The target was a DUF4878 domain-containing protein from Bacteroidota.

Target sequence: MNKFVLAALLFAGLFFNSCERKLSQNDVENELKKAMTNQLYKGIGNDSSKVKYQVVSVNFFEDKGFYECEFKVHMTSNTTDTTGIMAARISKDFSRVARKY

Starting nanobody, numbered sequentially along the chain: DVQLVESGGGLVQPGGSLRLSCAASGRPVSSSVMGWFRQAPGKEREFVVAIFRLGFTNDAVSLEGRFTISRDNAKNTVYLQINSLRPEDTAVYYCASGSRAGAFPFQSPSDVDYWGQGTLVTVSS

Predicted complex (target, then binder):
Amino acid sequence: MNKFVLAALLFAGLFFNSCERKLSQNDVENELKKAMTNQLYKGIGNDSSKVKYQVVSVNFFEDKGFYECEFKVHMTSNTTDTTGIMAARISKDFSRVARKY
Amino acid sequence: DVQLVESGGGLVQPGGSLRLSCAASGRPVSSSVMGWFRQAPGKEREFVVAIFRLGFTNDAVSLEGRFTISRDNAKNTVYLQINSLRPEDTAVYYCASGSRAGAFPFQSPSDVDYWGQGTLVTVSS
């Protein structure tokens, strides 16, 4: 006599999947670092065998349709081991990255 | 119309500490990359440390973390704290400003738009 209780639990599961929420600062930071990492590897033809990038951290602020970012990036190769700061503007959907410096 | 004026250089003993100042005018120190370079006698001007617009810092690994940059936006001034001074740190120290230099990681003199006149640090026993 509890078949209706099981159906109610299944509907609750579907309800959770339909909610959209604003990203937390940690979620935005993770998405920004991911977008920057992808852009760096795209810039070298996705050939990670010669250069490794690690996007360590990001500072950012929102400016209209974009995030204005600075990234700490560790770069290593056979001849180089360095860390530097790269600036980029990234769209709020994280799909477009324009490097500044 | 950007001007950078260094101060605080002088004669110090090995193992000592010194704080250099760079007073800026013409634009806020927070609107650009600010940094320090140095030039020892007979050597090329070399990178020491930088602070970026959003607060990241980057320093030369060979200096073993003995050099720390900071920024006071209200005074429009950047500072260089030098600890555990060694004779090889004897050099003229230059304040530097770069806007959006494309050079990663901002460690070349070619990344610099404005130089100060320099302040001499002499480390002697």
């Amino acid at each position: 006599m509890n078949k209706f209780v099981l159906a109610a639990l299944l509907f609750a599961g579907l309800f959770f999947n339909s909610c959209e929420r604003k990203l937390s600062q940690n979620d935005v930071e993770n998405e920004l670092k991911k977008a920057m990492t992808n852009q760096l590897y795209k810039g070298i033809g996705n050939d990670s065998s010669k250069v490794k990038y690690q996007v360590v951290s990001v500072n950012f602020f929102e400016d209209k349709g974009f995030y204005e970012c600075e990234f700490k990036v560790h770069m290593t190769s056979n001849t180089t081991d360095t860390t530097g700061i790269m600036a980029a503007r990234i769209s709020k959907d994280f799909s477009r990255v324009a490097r500044k410096y | 119309d950007v001007q950078l004026v260094e101060s605080g250089g002088g004669l110090v003993q090995p193992g000592g500490s010194l704080r250099l100042s760079c007073a800026a005018s013409g634009r806020p120190v927070s609107s650009s990359v600010m940094g320090w370079f140095r030039q020892a006698p007979g050597k090329e001007r070399e990178f020491v440390v930088a602070i970026f617009r959003l607060g990241f810092t980057n320093d030369a690994v060979s200096l073993e973390g003995r050099f720390t940059i900071s920024r006071d936006n209200a005074k429009n001034t950047v500072y260089l704290q030098i600890n555990s001074l060694r004779p090889e740190d004897t050099a003229v120290y230059y304040c530097a400003s770069g806007s959006r230099a494309g050079a990663f990681p901002f460690q070349s003199p070619s990344d610099v738009d404005y130089w100060g006149q320099g302040t001499l640090v002499t480390v002697s026993s």

All structures were models, and all effects on binding were predicted from them rather than measured.

The first candidate carried four changes: R to E at position 53, G to Y at 55, N to Y at 58 and F to I at 104. The calculation strongly disfavored it. In the starting design, binder N58 hydrogen-bonded to the backbone of target T83, and binder F104 lay against target M75, T83, G84 and M86. Replacing binder R53 removed a positive charge near target K100 but put an acid beside target E70. No reliable binding mode emerged, so these effects could not be separated.

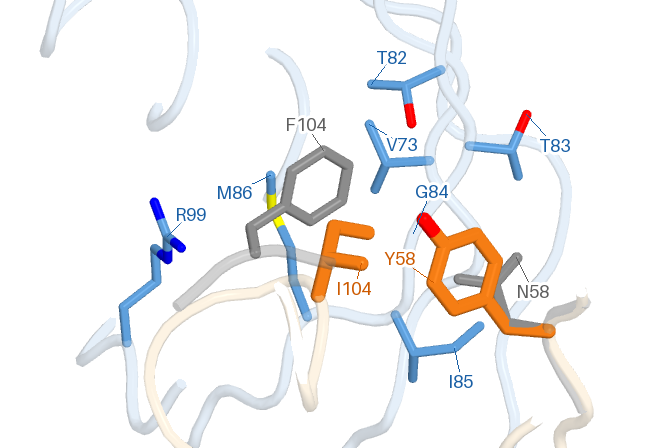
F to I at 104 and N to Y at 58, overlaid on the earlier pose near target T83, G84 and M86, with old side chains gray, new ones orange and target residues blue. The close-ups each come from a single predicted structure, whose polar contacts are dashed; the discussion ignores those that don't recur across predictions.

Changing F to L at position 52, L to F at 54, F to A at 56 and F to I at 104 was also heavily disfavored. Binder F52 had rested on target I85, while binder F56 had covered target S57, V58, N59, E70, F71, K72 and I85. Three contacting rings were removed at once, and the model could not place the nanobody with confidence.

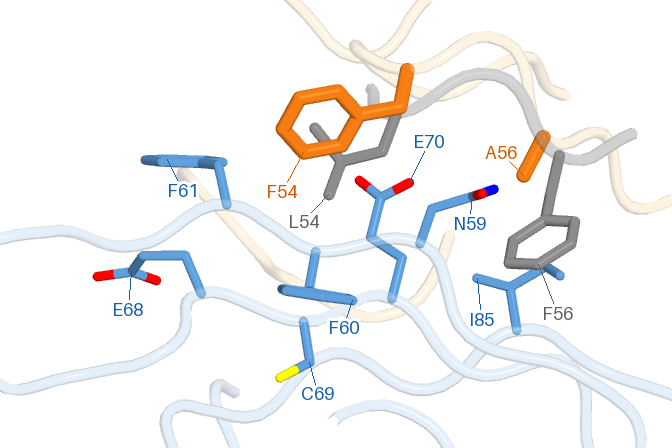
L to F at 54 and F to A at 56, with target N59, F61, E70 and I85.

The next candidate, N to V at position 58 with A to D at 101, was disfavored by the calculation. Binder V58 touched target I85, but its hydrocarbon side chain could not reproduce the hydrogen bond to the target T83 backbone. Binder D101 met target K100, whereas the alanine had only grazed target Y101. The lost bond may have outweighed both new contacts.

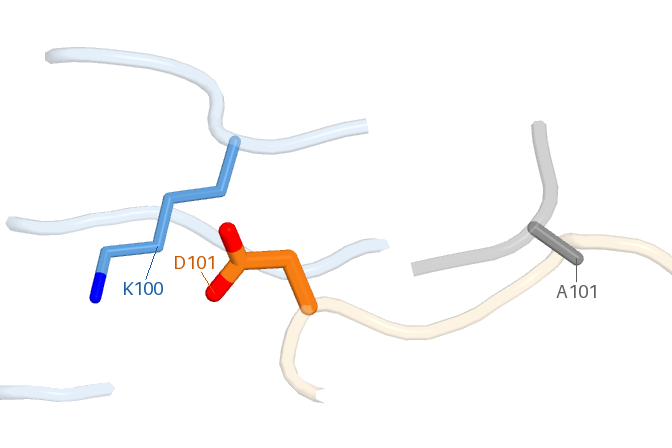
A to D at 101 beside target K100, with the old binder overlaid on the new pose.

R to P at position 53, combined with L to F at 54, was strongly disfavored. Both original residues had made backbone hydrogen bonds to target E70, and binder L54 had also bonded to target N59 and nestled against N59, F61 and E70. Proline lacks a backbone NH and might have distorted this stretch of CDR2, although the pose was too uncertain to show it.

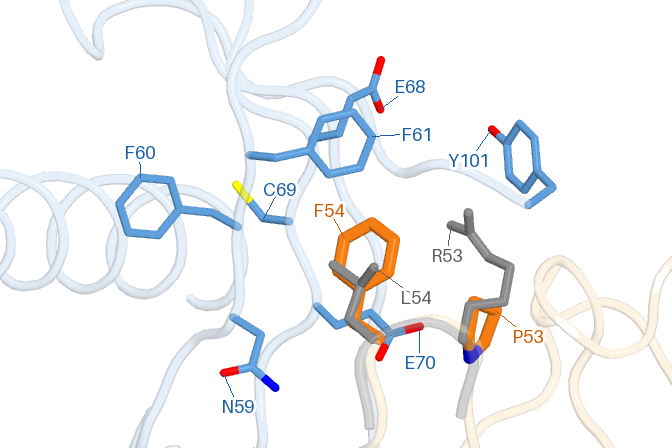
L to F at 54 and R to P at 53, with target N59, F61 and E70.

The calculation likewise strongly disfavored L to Y at position 54 with T to A at 57, and gave no dependable pose. Binder T57 had only brushed target K72, making the well-packed leucine the likelier source of the loss.

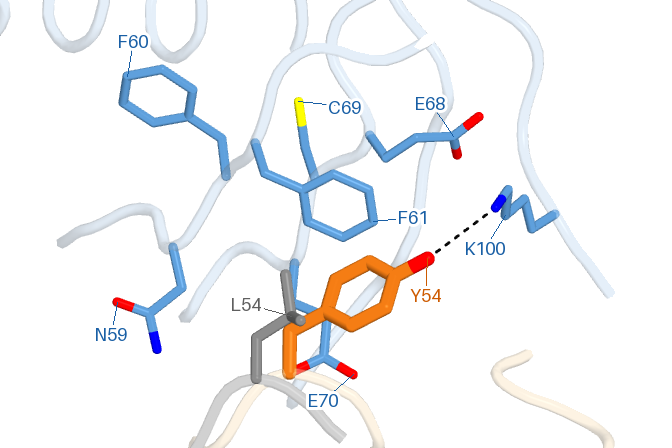
L to Y at 54, with target N59, F61, E68 and E70.

A candidate with F to P at position 52 and R to K at 100 was disfavored by a wide margin. Binder R100 had scarcely reached target K100, and lysine preserved its charge. The proline was more suspect, since it removed the ring lying on target I85 and constrained the backbone, but no credible complex was available to confirm this.

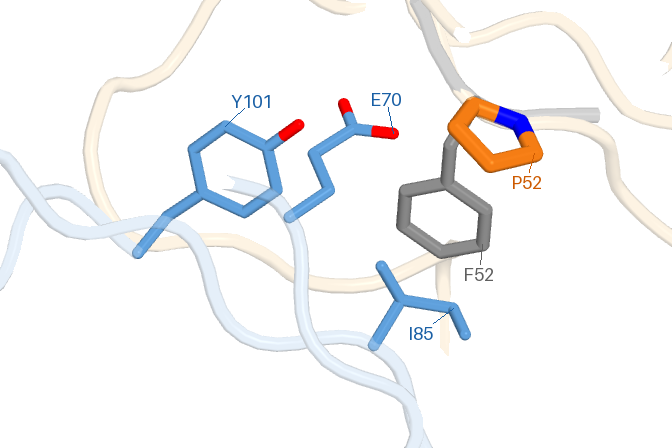
F to P at 52, overlaid on the earlier pose near target E70, I85 and Y101.

Pairing R to H at position 53 with L to Y at 54 was strongly disfavored. Histidine should have eased any repulsion from target K100 while keeping a backbone able to bond to target E70. The placement was nevertheless unresolved, again consistent with a poor fit for a ring at binder position 54.

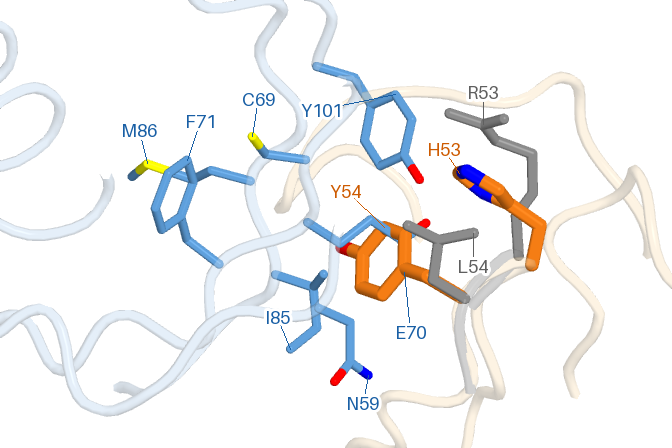
L to Y at 54 and R to H at 53, overlaid on the earlier pose near target N59, E70 and Y101.

Another candidate changed F to L at position 56, N to S at 58, A to N at 101 and F to V at 104. It was heavily disfavored and had no well-defined pose. The changes shortened the side chain that bonded to target T83 and removed the rings contacting target K72 and M86, so several anchors may have weakened together.

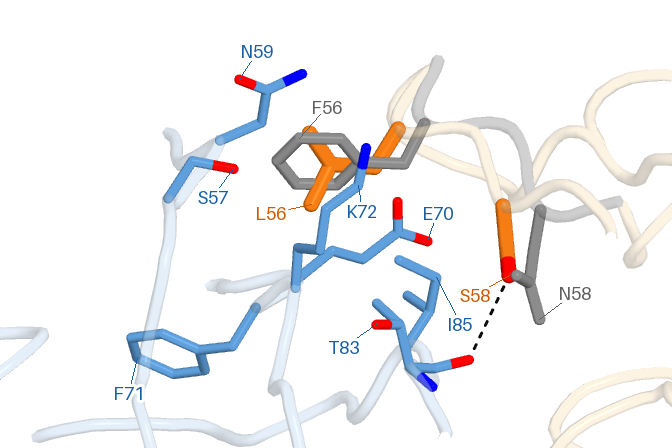
F to L at 56 and N to S at 58, with target N59, E70, K72, T83 and I85.

The calculation strongly disfavored the combination of L to Q at position 54, N to M at 58, R to D at 100 and A to M at 101. Glutamine put a polar group where leucine had met target F61, and methionine lacked the amide that had bonded to target T83. Binder D100 might have attracted target K100, but the model settled on no arrangement that showed this.

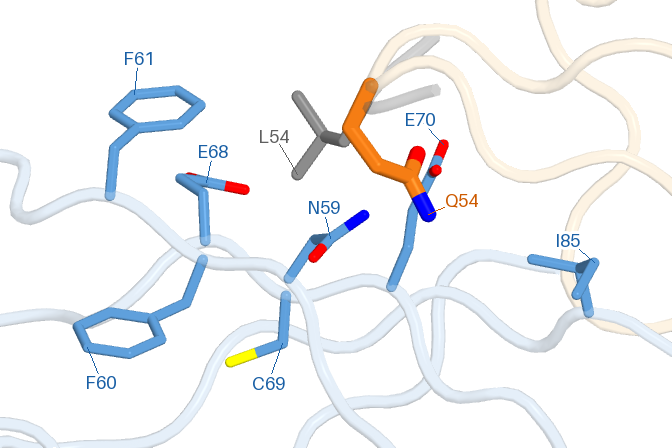
L to Q at 54, overlaid on the earlier pose near target N59, F61 and E70.

L to I at position 54, F to R at 56, R to K at 100 and F to Y at 104 together were also strongly disfavored. Isoleucine altered the branching against target F61, arginine risked repulsion from target K72, and tyrosine added a hydroxyl to the ring contacting two target methionines. Without a trustworthy pose, none could be singled out.

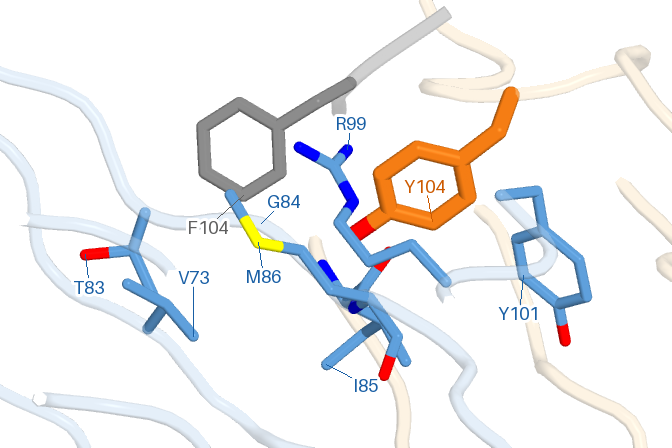
F to Y at 104, overlaid on the earlier pose near target V73, G84 and M86.

A candidate with F to Y at position 52 and P to Q at 105 was favored by the calculation and became the incumbent. Binder Y52 kept the contact with target I85. Whereas the proline had only skimmed target T82 to G84, binder Q105 formed a backbone-to-backbone hydrogen bond with target I85, and binder Q107 gained a bond to the target T83 backbone. Removing proline, which frees an NH and loosens the chain, plausibly let CDR3 pair with this strand.

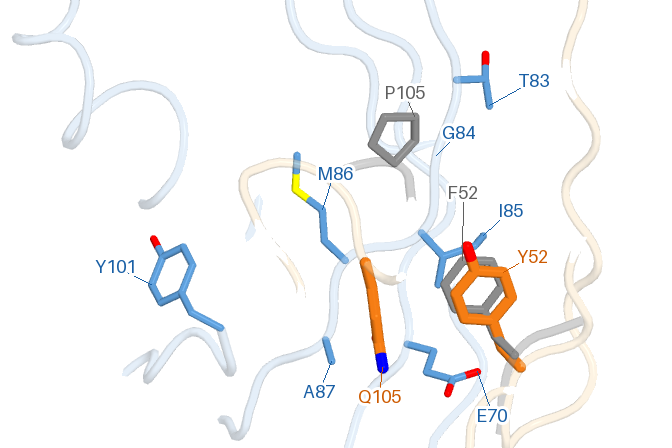
F to Y at 52 and P to Q at 105, with target T83, G84 and I85.

A to S at position 101 with F to W at 104 was neither favored nor disfavored, and the incumbent stayed. Binder W104 touched the same target residues as the phenylalanine had (V73, M75, T82, G84 and M86), while binder S101 remained marginal to target Y101. The bond from binder Q107 to target T83 disappeared. The site appeared to accept a larger ring without an evident benefit.

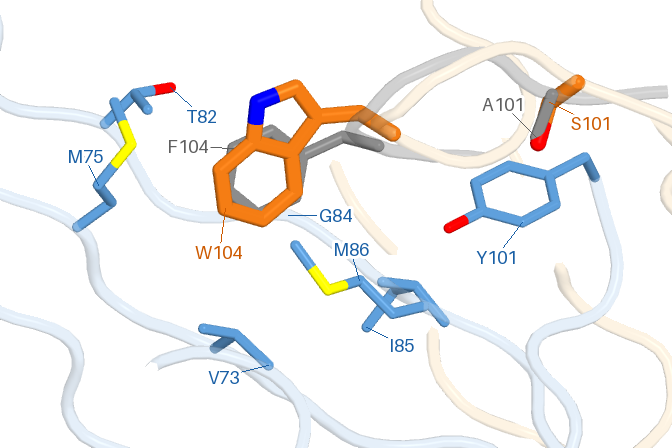
F to W at 104 and A to S at 101, with target V73, M75, M86 and Y101.

The calculation favored Y to F at position 52 with A to L at 101, and this candidate replaced the incumbent, retaining binder Q105. The changed residues' own contacts did not explain the gain: binder F52 still lay on target I85, and binder L101 hardly reached target Y101. Elsewhere, binder F104 gained a backbone-to-backbone bond with target I85, and binder Q105 bonded to target T82 and the T83 backbone, while binder Q107 lost its bond. CDR3 may have settled better along the strand.

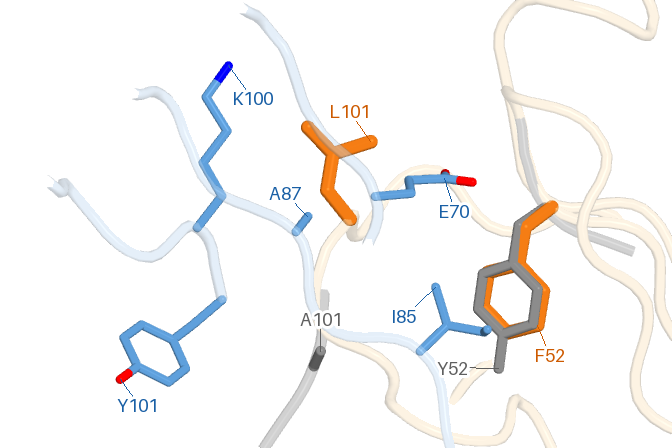
Y to F at 52 and A to L at 101, with target I85, K100 and Y101.

The following candidate changed F to Y at position 52, F to T at 56, G to Y at 102 and A to I at 103. It was favored, and all four changes passed into the incumbent. Binder T56 covered less surface than phenylalanine but hydrogen-bonded to target N59 and E70, added a backbone bond to E70, and still touched target K72 and I85. Its small hydroxyl-bearing side chain seemed suited to these polar neighbors. Binder G55 and T57 gained backbone bonds to target E70 and K72, respectively, and binder N58 bonded to the target T83 backbone.

Binder Y102 lay against target A87, K100 and Y101, a surface the glycine had hardly reached. Binder Y52 stayed on target I85, which binder I103 only grazed. Binder L54 lost its bond to target N59, and binder F104 lost contact with target T82 and T83. No single change could be credited with the net gain.

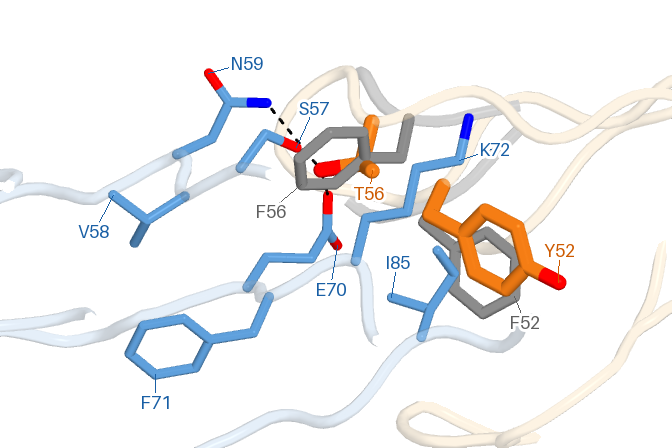
F to T at 56 and F to Y at 52, with target N59, E70, K72 and I85.

G to P at position 55 with T to S at 57 was strongly disfavored. The original binder residues had made backbone bonds to target E70 and K72, respectively. Proline has neither glycine's flexibility nor its NH and may have disrupted the loop, though the predicted placement was unreliable.

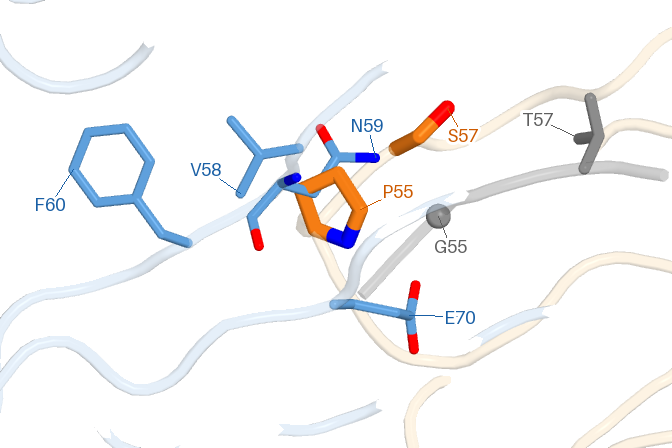
G to P at 55 and T to S at 57, overlaid on the earlier pose near target V58, N59 and E70.

Changing Y to H at position 52, N to F at 58, Y to E at 102 and F to I at 104 was heavily disfavored, with no convincing pose. This replaced the binder residues that held target I85, T83, Y101 and M86, respectively. Any attraction between binder E102 and target K100 apparently did not compensate.

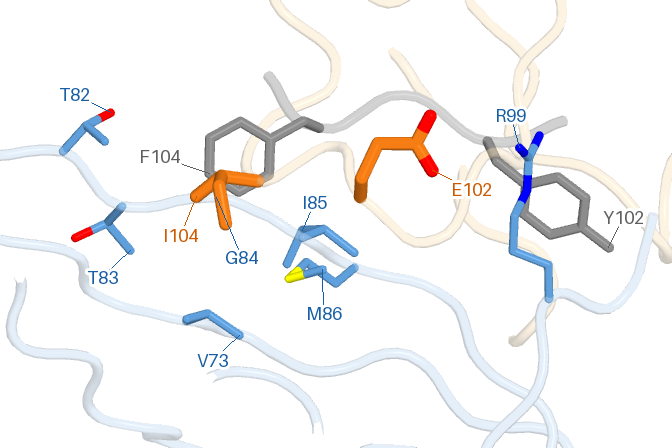
F to I at 104 and Y to E at 102, with target T83, G84, M86 and R99.

The calculation strongly disfavored Y to W at position 52 with I to W at 103. Binder W52 still touched target I85, and binder W103 reached target R99. However, binder G55 lost its bond to target E70, binder Y102 lost contact with target K100, and binder R53 came close to that same positively charged lysine. The two bulky rings may have nudged both loops out of position.

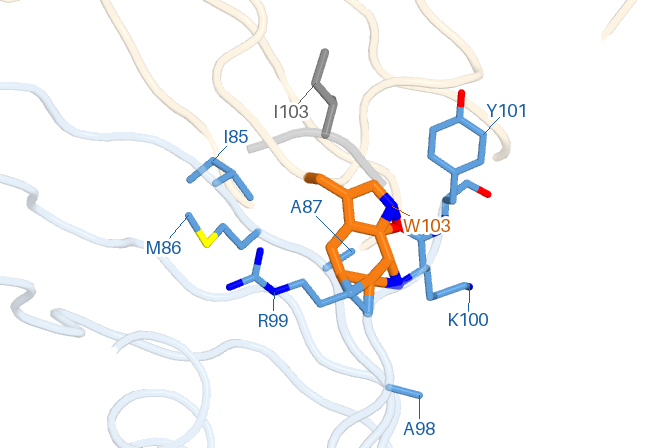
I to W at 103 near target I85, R99 and K100, with the old binder overlaid on the new pose.

The best design overall was therefore the candidate that introduced binder T56 and Y102. It was strongly favored over the start and had a confidently predicted interface. Its net changes were F to Y at position 52, F to T at 56, A to L at 101, G to Y at 102, A to I at 103 and P to Q at 105.

Final sequence: DVQLVESGGGLVQPGGSLRLSCAASGRPVSSSVMGWFRQAPGKEREFVVAIYRLGTTNDAVSLEGRFTISRDNAKNTVYLQINSLRPEDTAVYYCASGSRLYIFQFQSPSDVDYWGQGTLVTVSS

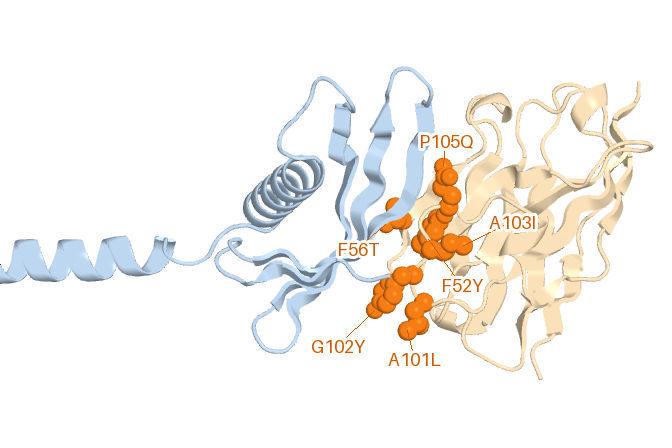
The final complex, with the target pale blue, the binder pale orange and side chains that differ from the start as orange spheres.

The predictions favored a binder that engaged the target's strands through hydrogen bonds supported by compact packing. In CDR2, the backbone of binder positions 53 to 57 bound target E70 and K72. The preferred side chains were F or Y at 52 against target I85, leucine at 54 against target F61, glycine at 55, threonine at 56 for target N59 and E70, and asparagine at 58 for the target T83 backbone. In CDR3, they were tyrosine at 102 against target A87, K100 and Y101, F or W at 104 against target M75 and M86, and glutamine at 105 for target T82 and T83.

The predictions argued against proline at binder positions 52, 53 and 55, replacement of L54 or N58, smaller aliphatic residues at 104, and paired tryptophans at 52 and 103. Because every candidate carried several changes, these preferences were inferred from combinations.